Scientist: The target is an endoribonuclease L-PSP family protein from Betaproteobacteria.

Target sequence: MDILLPPGWVRPRGYSNGVAASGRTVCVSGMIGWDGQGKFHTADFAGQVRQALLNVVAVLAEADARPEHIVRMTWYVLDKKEYVAAYKQIGAAYRDIIGSHFPAMTAVQVAGLIEDEARVEIEVTAIVPG

Starting nanobody, numbered sequentially: QVQLVESGGGLVQPGGSLRLSCAASRSNIKDLDFGWYRQAPGKERESVASHYGGDLTTYADSVKGRFTISRDNAKNTVYLQMNSLKPEDTAVYYCTTEGMWGEPDSWGQGTQVTVSS

Folding the sequences together gives this model.
């Protein structure tokens, strides 16, 4: 996969401005911080992030995809201040579960998530070569 | 590549105050995020405070209400105001630049803070 950076632009830290790849497209639904049976085990924001990332990896595995195949990741959060306050915890969870792979990313605050207990939703697209 | 130099450490009594400075060169700090880390003897480095764009700041629970991170873009300098110091705050303090989710990138050499009677 190709990491995209226009000439003269400042290199981003911890994400990519763009990614280009060829292969089989794997789309993962927005994952929230519940288990595979739809049950929440924590109200803690960072804890929900950890579970949502584990859910992403579990779904990718069903297509023989791994975290390094992720080309796009979108974060929907209820509270921007909560997200920033948990930065270090989010980074730790990300390194543990995804690793040192930083795809094209978006993070935005939204007015609501459909599940009442959800504090974050993570949507992923991966491309598996060949 | 940014160069970071910390200063302002020293010996202080419990309950006292210190202000650490982190002078940056070779880059304009207005375009960067910063943090302070500390490392006590025999312990891993830990995040103390971070300053992100839009005046968003975060603090470790152990220092909330006592420490304040700030920046002065005109002087290209980041500060850590440390009040109500405790012996547990004794450590080498490092200034860093931070990337996504506050990952430290560039490090200064550190400045010693010792809180002791």
């Amino acid at each position: 996969m190709d990491i995209l950076l226009p000439p003269g632009w400042v290199r981003p830290r911890g994400y990519s401005n763009g990614v280009a790849a060829s292969g089989r497209t794997v789309c993962v639904s927005g994952m929230i911080g519940w288990d595979g049976q739809g049950k929440f085990h924590t109200a803690d924001f960072a804890g929900q992030v950890r579970q949502a990332l584990l859910n992403v990896v579990a779904v990718l595995a069903e297509a023989d995809a791994r975290p390094e195949h992720i080309v796009r990741m979108t974060w929907y959060v209820l509270d921007k201040k909560e997200y920033v306050a948990a930065y270090k915890q989010i980074g730790a969870a990300y390194r543990d579960i995804i690793g040192s792979h930083f795809p094209a990313m978006t993070a935005v605050q939204v007015a609501g998530l459909i599940e009442d207990e959800a504090r974050v939703e993570i949507e992923v697209t991966a491309i598996v070569p060949g | 590549q940014v160069q970071l130099v910390e200063s302002g450490g020293g010996l202080v009594q419990p309950g006292g105050s210190l202000r650490l400075s982190c002078a940056a060169s070779r880059s304009n700090i207005k375009d960067l995020d910063f943090g302070w880390y500390r490392q006590a003897p025999g312990k891993e480095r830990e995040s103390v405070a971070s300053h992100y764009g839009g005046d968003l700041t975060t603090y470790a629970d152990s220092v909330k209400g006592r420490f304040t991170i700030s920046r002065d873009n005109a002087k290209n300098t980041v500060y850590l105001q440390m009040n109500s110091l405790k012996p547990e705050d004794t450590a080498v303090y490092y200034c860093t630049t931070e990337g996504m989710w506050g990952e430290p990138d560039s490090w200064g050499q550190g400045t010693q803070v010792t809180v002791s009677s």

Colleague: Every structure and every effect on binding discussed here is a computational prediction, not a measurement.

Scientist: What does valine in place of the binder's Trp101 do? This CDR3 tryptophan rests against the target's Trp75, Tyr87, Ile90, Gly91, Tyr94 and Met105, and hydrogen-bonds to Tyr83.

Colleague: The variant ranks far worse, with no reliable binding pose. Valine is probably too small to fill that largely hydrophobic pocket, and its side chain cannot make the hydrogen bond.

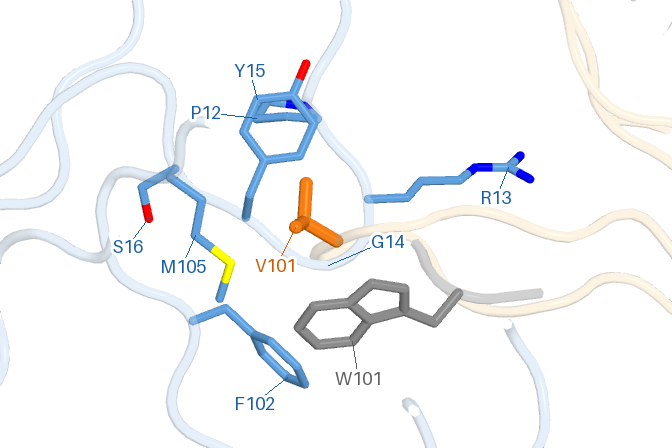
Valine in place of Trp101, overlaid on the earlier pose near target Arg13, Tyr15, Phe102 and Met105, with the old side chain gray, the new one orange and target residues blue. Only one of the repeated predictions is pictured each time, with dashes for its possible hydrogen bonds; the discussion ignores those that don't recur across predictions.

Scientist: What about proline in place of Leu32, phenylalanine in place of Tyr52 and phenylalanine in place of Glu103? Leu32 grazes the target's Arg13, Tyr52 lies against Val84 and Tyr87, and Glu103 forms a salt bridge with Arg95.

Colleague: Predicted affinity is lower, and the pose is uncertain. Phe103 cannot form a salt bridge and proline may distort CDR1, but no single substitution can be blamed.

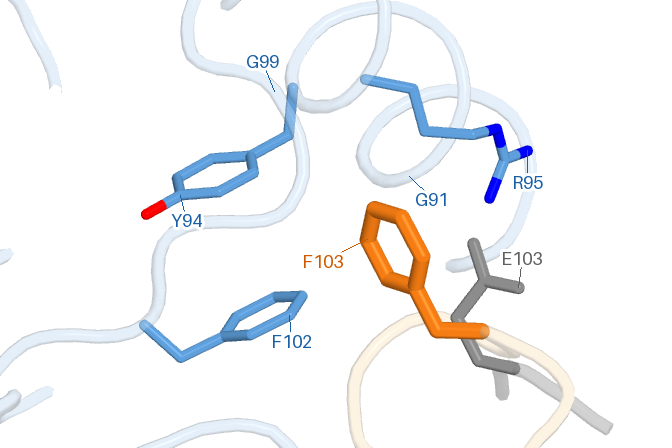
Phenylalanine in place of Glu103, with target Gly91, Tyr94, Arg95 and Phe102.

Scientist: And valine in place of Ser50, with aspartate in place of Glu103? Ser50, in CDR2, just brushes the target's Lys88, while Glu103 pairs with Arg95.

Colleague: This is predicted to be very damaging, and no dependable pose emerges. Valine might crowd the lysine, or the shorter acid might fall short of the arginine.

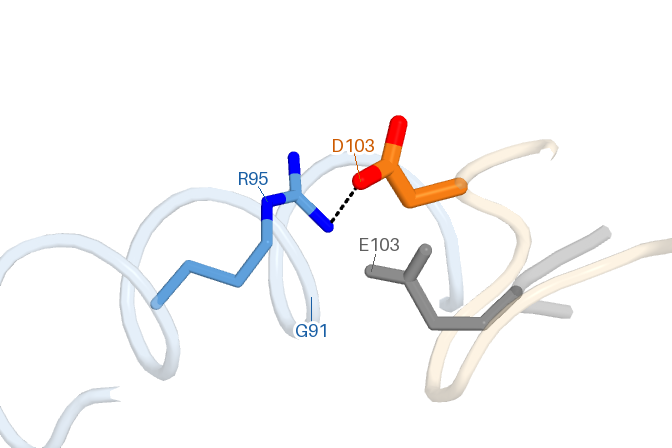
Aspartate in place of Glu103, with target Gly91 and Arg95.

Scientist: What if aspartate in place of Glu103, the partner of Arg95, comes alone?

Colleague: It is predicted to be tolerated, ranking about level with the starting design, which remains the current lead. Asp103 keeps the salt bridge, though it loses the closer side-chain packing. That points to Val50, alone or in combination, as the previous variant's problem.

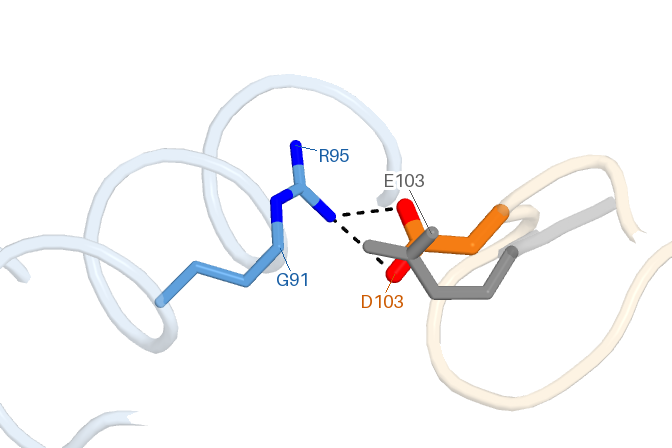
Aspartate as the sole substitution, in place of Glu103, with target Gly91 and Arg95.

Scientist: How about asparagine in place of Tyr52, lysine in place of Gly53 and glutamate in place of Asp105? Tyr52 covers the target's Val84 and Tyr87, Gly53 has no lasting contact, and Asp105 forms a salt bridge with Arg13.

Colleague: The variant ranks far worse and cannot be placed reliably on the target. Removing an aromatic ring from a hydrophobic patch is a plausible cause, though the other substitutions may contribute.

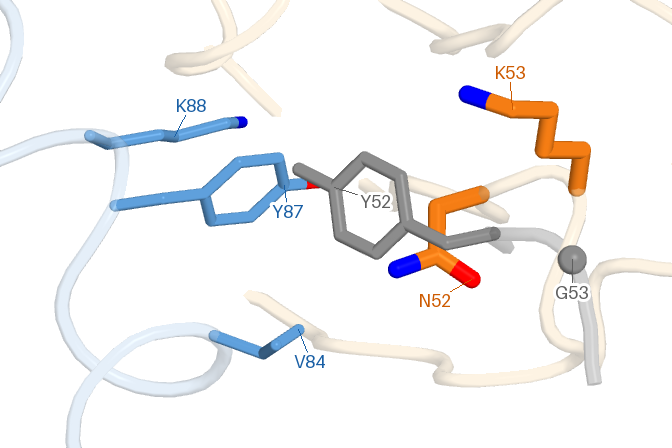
Asparagine in place of Tyr52 and lysine in place of Gly53, with target Val84, Tyr87 and Lys88.

Scientist: What does alanine in place of Gly99 do? That CDR3 glycine only skims the target's Arg13.

Colleague: Predicted affinity is higher, so this becomes the current lead. Ala99 settles against Arg13. Its methyl group may supply a little packing, or it may make the loop less flexible.

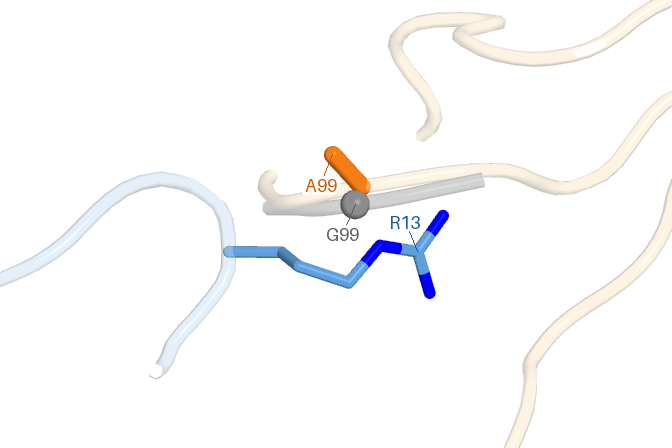
Alanine in place of Gly99, with target Arg13.

Scientist: Next, asparagine in place of Ser50 and asparagine in place of Asp105? Ser50 is at the edge of the target's Lys88, and Asp105 now lies against Arg13 as well as pairing with its charge.

Colleague: Together they are predicted to destabilize the complex greatly, leaving the pose unresolved. Neutral Asn105 cannot keep the salt bridge, and position 50 may have little room for anything larger than serine. Either could be responsible.

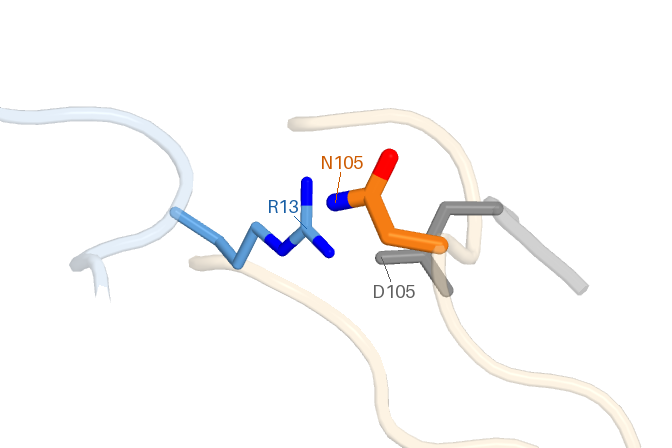
Asparagine in place of Asp105, with target Arg13.

Scientist: And tyrosine in place of Leu32, with lysine in place of Gly53? The CDR1 leucine hardly reaches the target's Arg13, and the CDR2 glycine touches nothing consistently.

Colleague: This pair is predicted to be advantageous and joins Ala99 in the current lead. Tyr32 lies against Arg13, while Lys53 makes no stable contact. Aromatic rings pair well with arginine's flat, charged end, so tyrosine is the more obvious explanation, but its effect is not isolated.

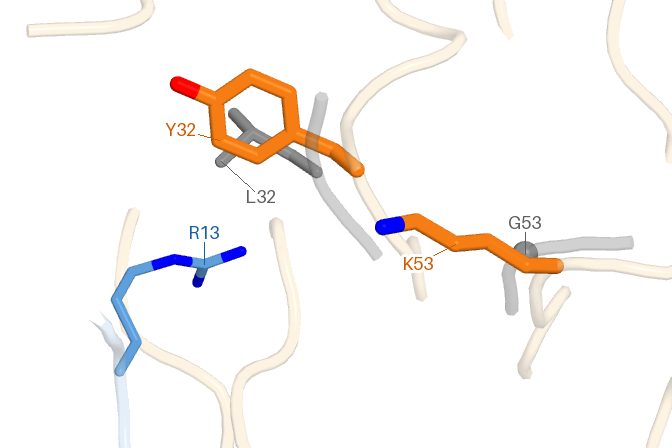
Tyrosine in place of Leu32 and lysine in place of Gly53, with target Arg13.

Scientist: What about arginine in place of Glu98, leucine in place of Ala99 and asparagine in place of Asp105? Glu98 forms a salt bridge with the target's Lys88, Ala99 touches Arg13, and Asp105 pairs with that same arginine.

Colleague: Predicted affinity is far lower, with no trustworthy pose. Both acids are gone, Arg98 would put positive charge near a lysine, and leucine may crowd Arg13. Losing charge complementarity is a likely contributor.

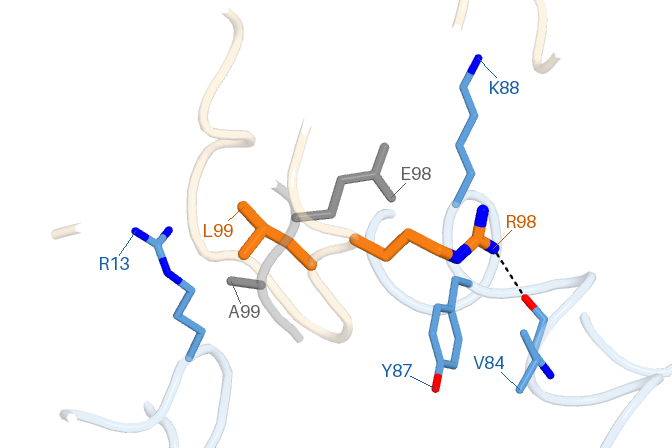
Arginine in place of Glu98 and leucine in place of Ala99, with target Arg13, Val84, Tyr87 and Lys88.

Scientist: In CDR2, what about leucine in place of Gly54, valine in place of Leu56 and valine in place of Thr58? In the current lead, Gly54 has no regular contact, Leu56 meets the target's Lys80, Lys81 and Val84, and Thr58 meets Ala85.

Colleague: The variant ranks better and becomes the current lead. Leu54 takes over against Lys80 and Lys81, Val56 covers Lys81, Val84 and Ala85, and Val58 stays on Ala85. The binder's framework Ser47 also gains contact with Lys88. At the target's Arg13, the binder's Met100 loses a backbone hydrogen bond, and Asp105 loses its packing but keeps the salt bridge. Lysines have long hydrocarbon stems, so the substitutions together probably give this helical surface a better nonpolar cover.

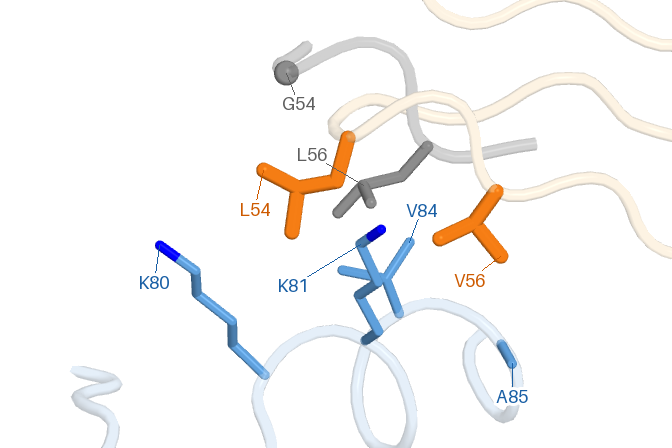
Valine in place of Leu56 and leucine in place of Gly54, with target Lys80, Lys81, Val84 and Ala85.

Scientist: Then methionine in place of Leu54 and tyrosine in place of Val56? Leu54 rests on the target's Lys80 and Lys81, and Val56 on Lys81, Val84 and Ala85.

Colleague: These are predicted to destabilize the complex. Met54 holds no steady contact, while Tyr56 reaches Lys80, Lys81 and Val84 but leaves Ala85. The binder's Met100 regains its backbone bond to Arg13, evidently without compensating. The larger ring may displace its neighbor, though methionine could itself fit poorly.

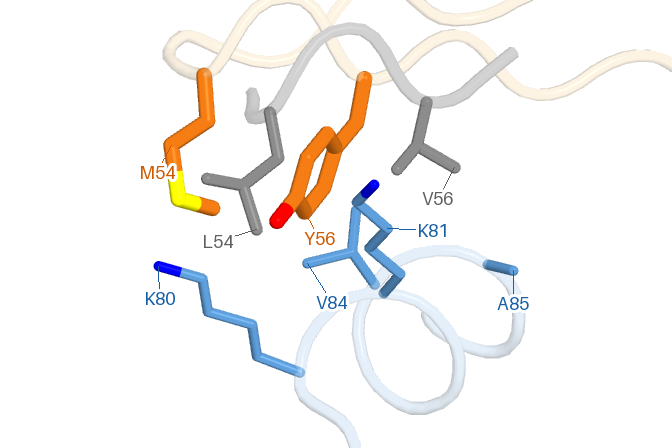
Tyrosine in place of Val56 and methionine in place of Leu54, with target Lys80, Lys81, Val84 and Ala85.

Scientist: What happens with glycine back in place of Ala99, which sits against the target's Arg13?

Colleague: Predicted affinity is essentially unchanged, and the current lead keeps alanine. Gly99 loses the Arg13 contact, and the binder's Met100 loses contact with the target's Tyr15. Alanine's earlier benefit seems to depend on context, perhaps because Tyr32 now also touches Arg13.

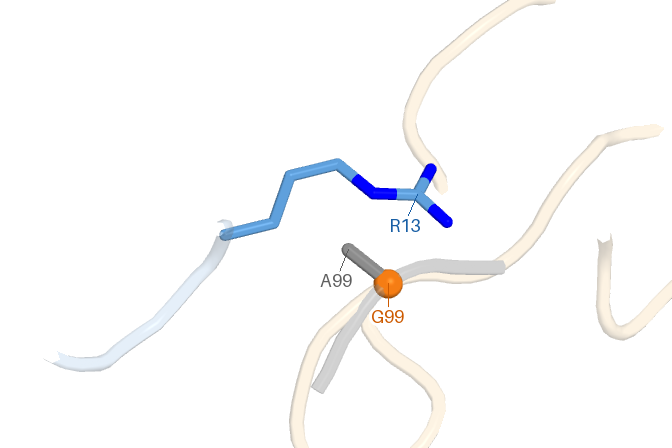
Glycine in place of Ala99, with target Arg13.

Scientist: And glutamate in place of Asp33, with threonine in place of Val56? Asp33, in CDR1, grazes the target's Tyr87, while Val56 covers Lys81, Val84 and Ala85.

Colleague: That variant ranks worse. Glu33 still only grazes Tyr87, and Thr56 keeps Val84 and Ala85 but loses Lys81, while the Met100 backbone bond returns. Threonine is shaped like valine, so its polar hydroxyl may suit this patch less well, although Glu33 cannot be excluded.

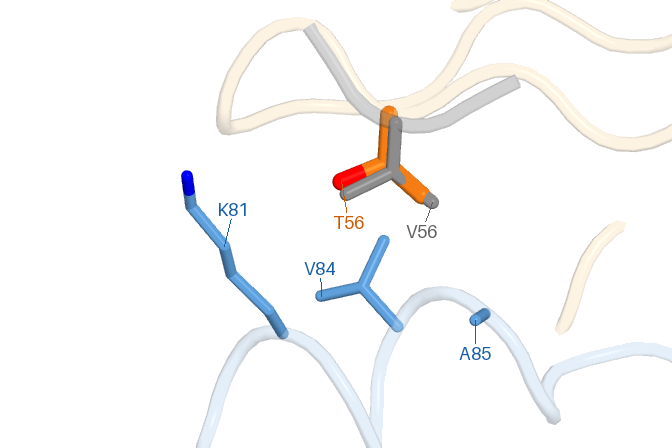
Threonine in place of Val56, with target Lys81, Val84 and Ala85.

Scientist: How does tryptophan in place of Val56 fare alone, at that same Lys81, Val84 and Ala85 patch?

Colleague: It is predicted to be damaging. Trp56 touches Lys81 and Val84 but not Ala85, and the binder's Leu54 comes away from both Lys80 and Lys81. The Met100 backbone bond again reappears. This suggests that bulk at position 56 interferes with its neighbor's packing, which also fits the tyrosine variant.

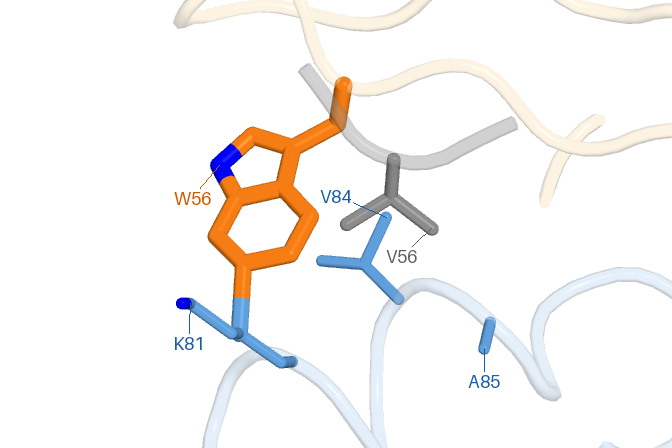
Tryptophan in place of Val56, with target Lys81, Val84 and Ala85.

Scientist: What about glutamine in place of Thr97? That CDR3 threonine starts out hydrogen-bonded to the target's Arg13, but only brushes it in the current lead.

Colleague: The ranking is about the same, so threonine stays. Gln97 makes no consistent contact, suggesting that this position now contributes little.

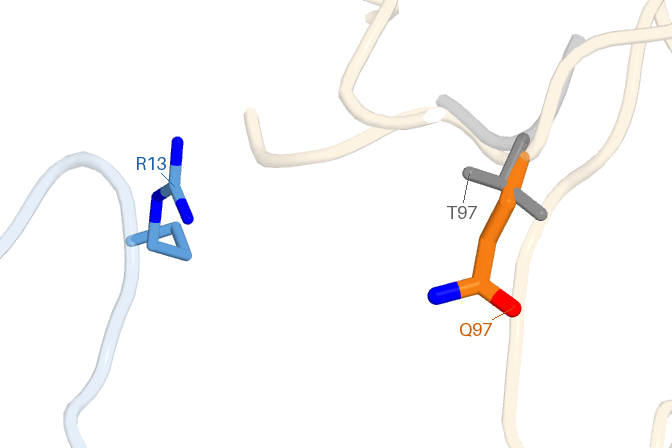
Glutamine in place of Thr97, with target Arg13.

Scientist: And histidine in place of Tyr32, whose ring lies against the target's Arg13?

Colleague: It is predicted to be tolerated, with no clear gain, so the current lead stands. His32 has no lasting contact with the target. The tyrosine contact therefore looks dispensable here, and the contacts leave the earlier gain from Tyr32 and Lys53 partly unexplained.

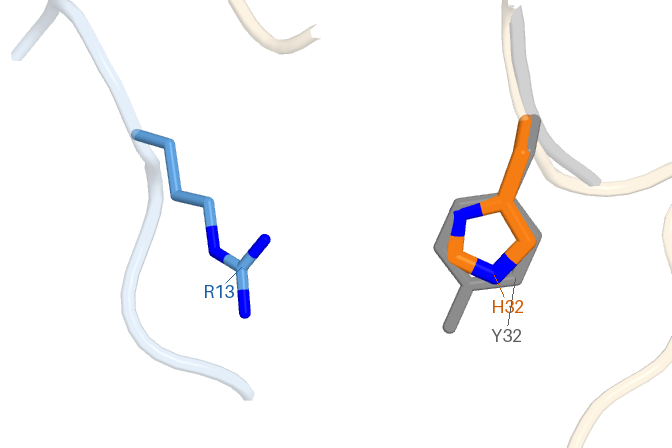
Histidine in place of Tyr32, with target Arg13.

Scientist: Which design comes out best overall?

Colleague: The current lead, carrying Tyr32, Lys53, Leu54, Val56, Val58 and Ala99. It ranks far better than the start, and its interface is predicted with confidence.

Final sequence: QVQLVESGGGLVQPGGSLRLSCAASRSNIKDYDFGWYRQAPGKERESVASHYKLDVTVYADSVKGRFTISRDNAKNTVYLQMNSLKPEDTAVYYCTTEAMWGEPDSWGQGTQVTVSS

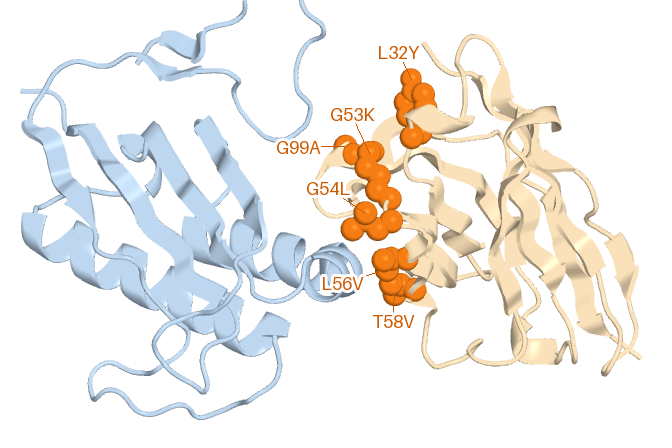
The final complex, with the target pale blue, the binder pale orange and side chains that differ from the start as orange spheres.

Scientist: So what does this target want from a binder?

Colleague: The predictions favor a large aromatic anchor, the binder's Trp101, in the pocket around the target's Trp75, Tyr87 and Tyr94. Around it, they favor acids facing the target's positive charges: Glu98 toward Lys88, Asp105 toward Arg13, and glutamate or aspartate at 103 toward Arg95. The evidence for needing those charges comes from combined substitutions. The binder's Tyr37 and the backbone of Gly102 add hydrogen bonds to Lys88.

In CDR2, they favor keeping Tyr52 over the target's Val84 and Tyr87, with aliphatic side chains at 54, 56 and 58 covering Lys80, Lys81, Val84 and Ala85. Binder positions 32, 97 and 99 allow some variation in the final design. The predictions argue against a small side chain at 101 or a bulky ring at 56 and, less firmly, against removing the acids, enlarging Ser50 or making position 56 polar.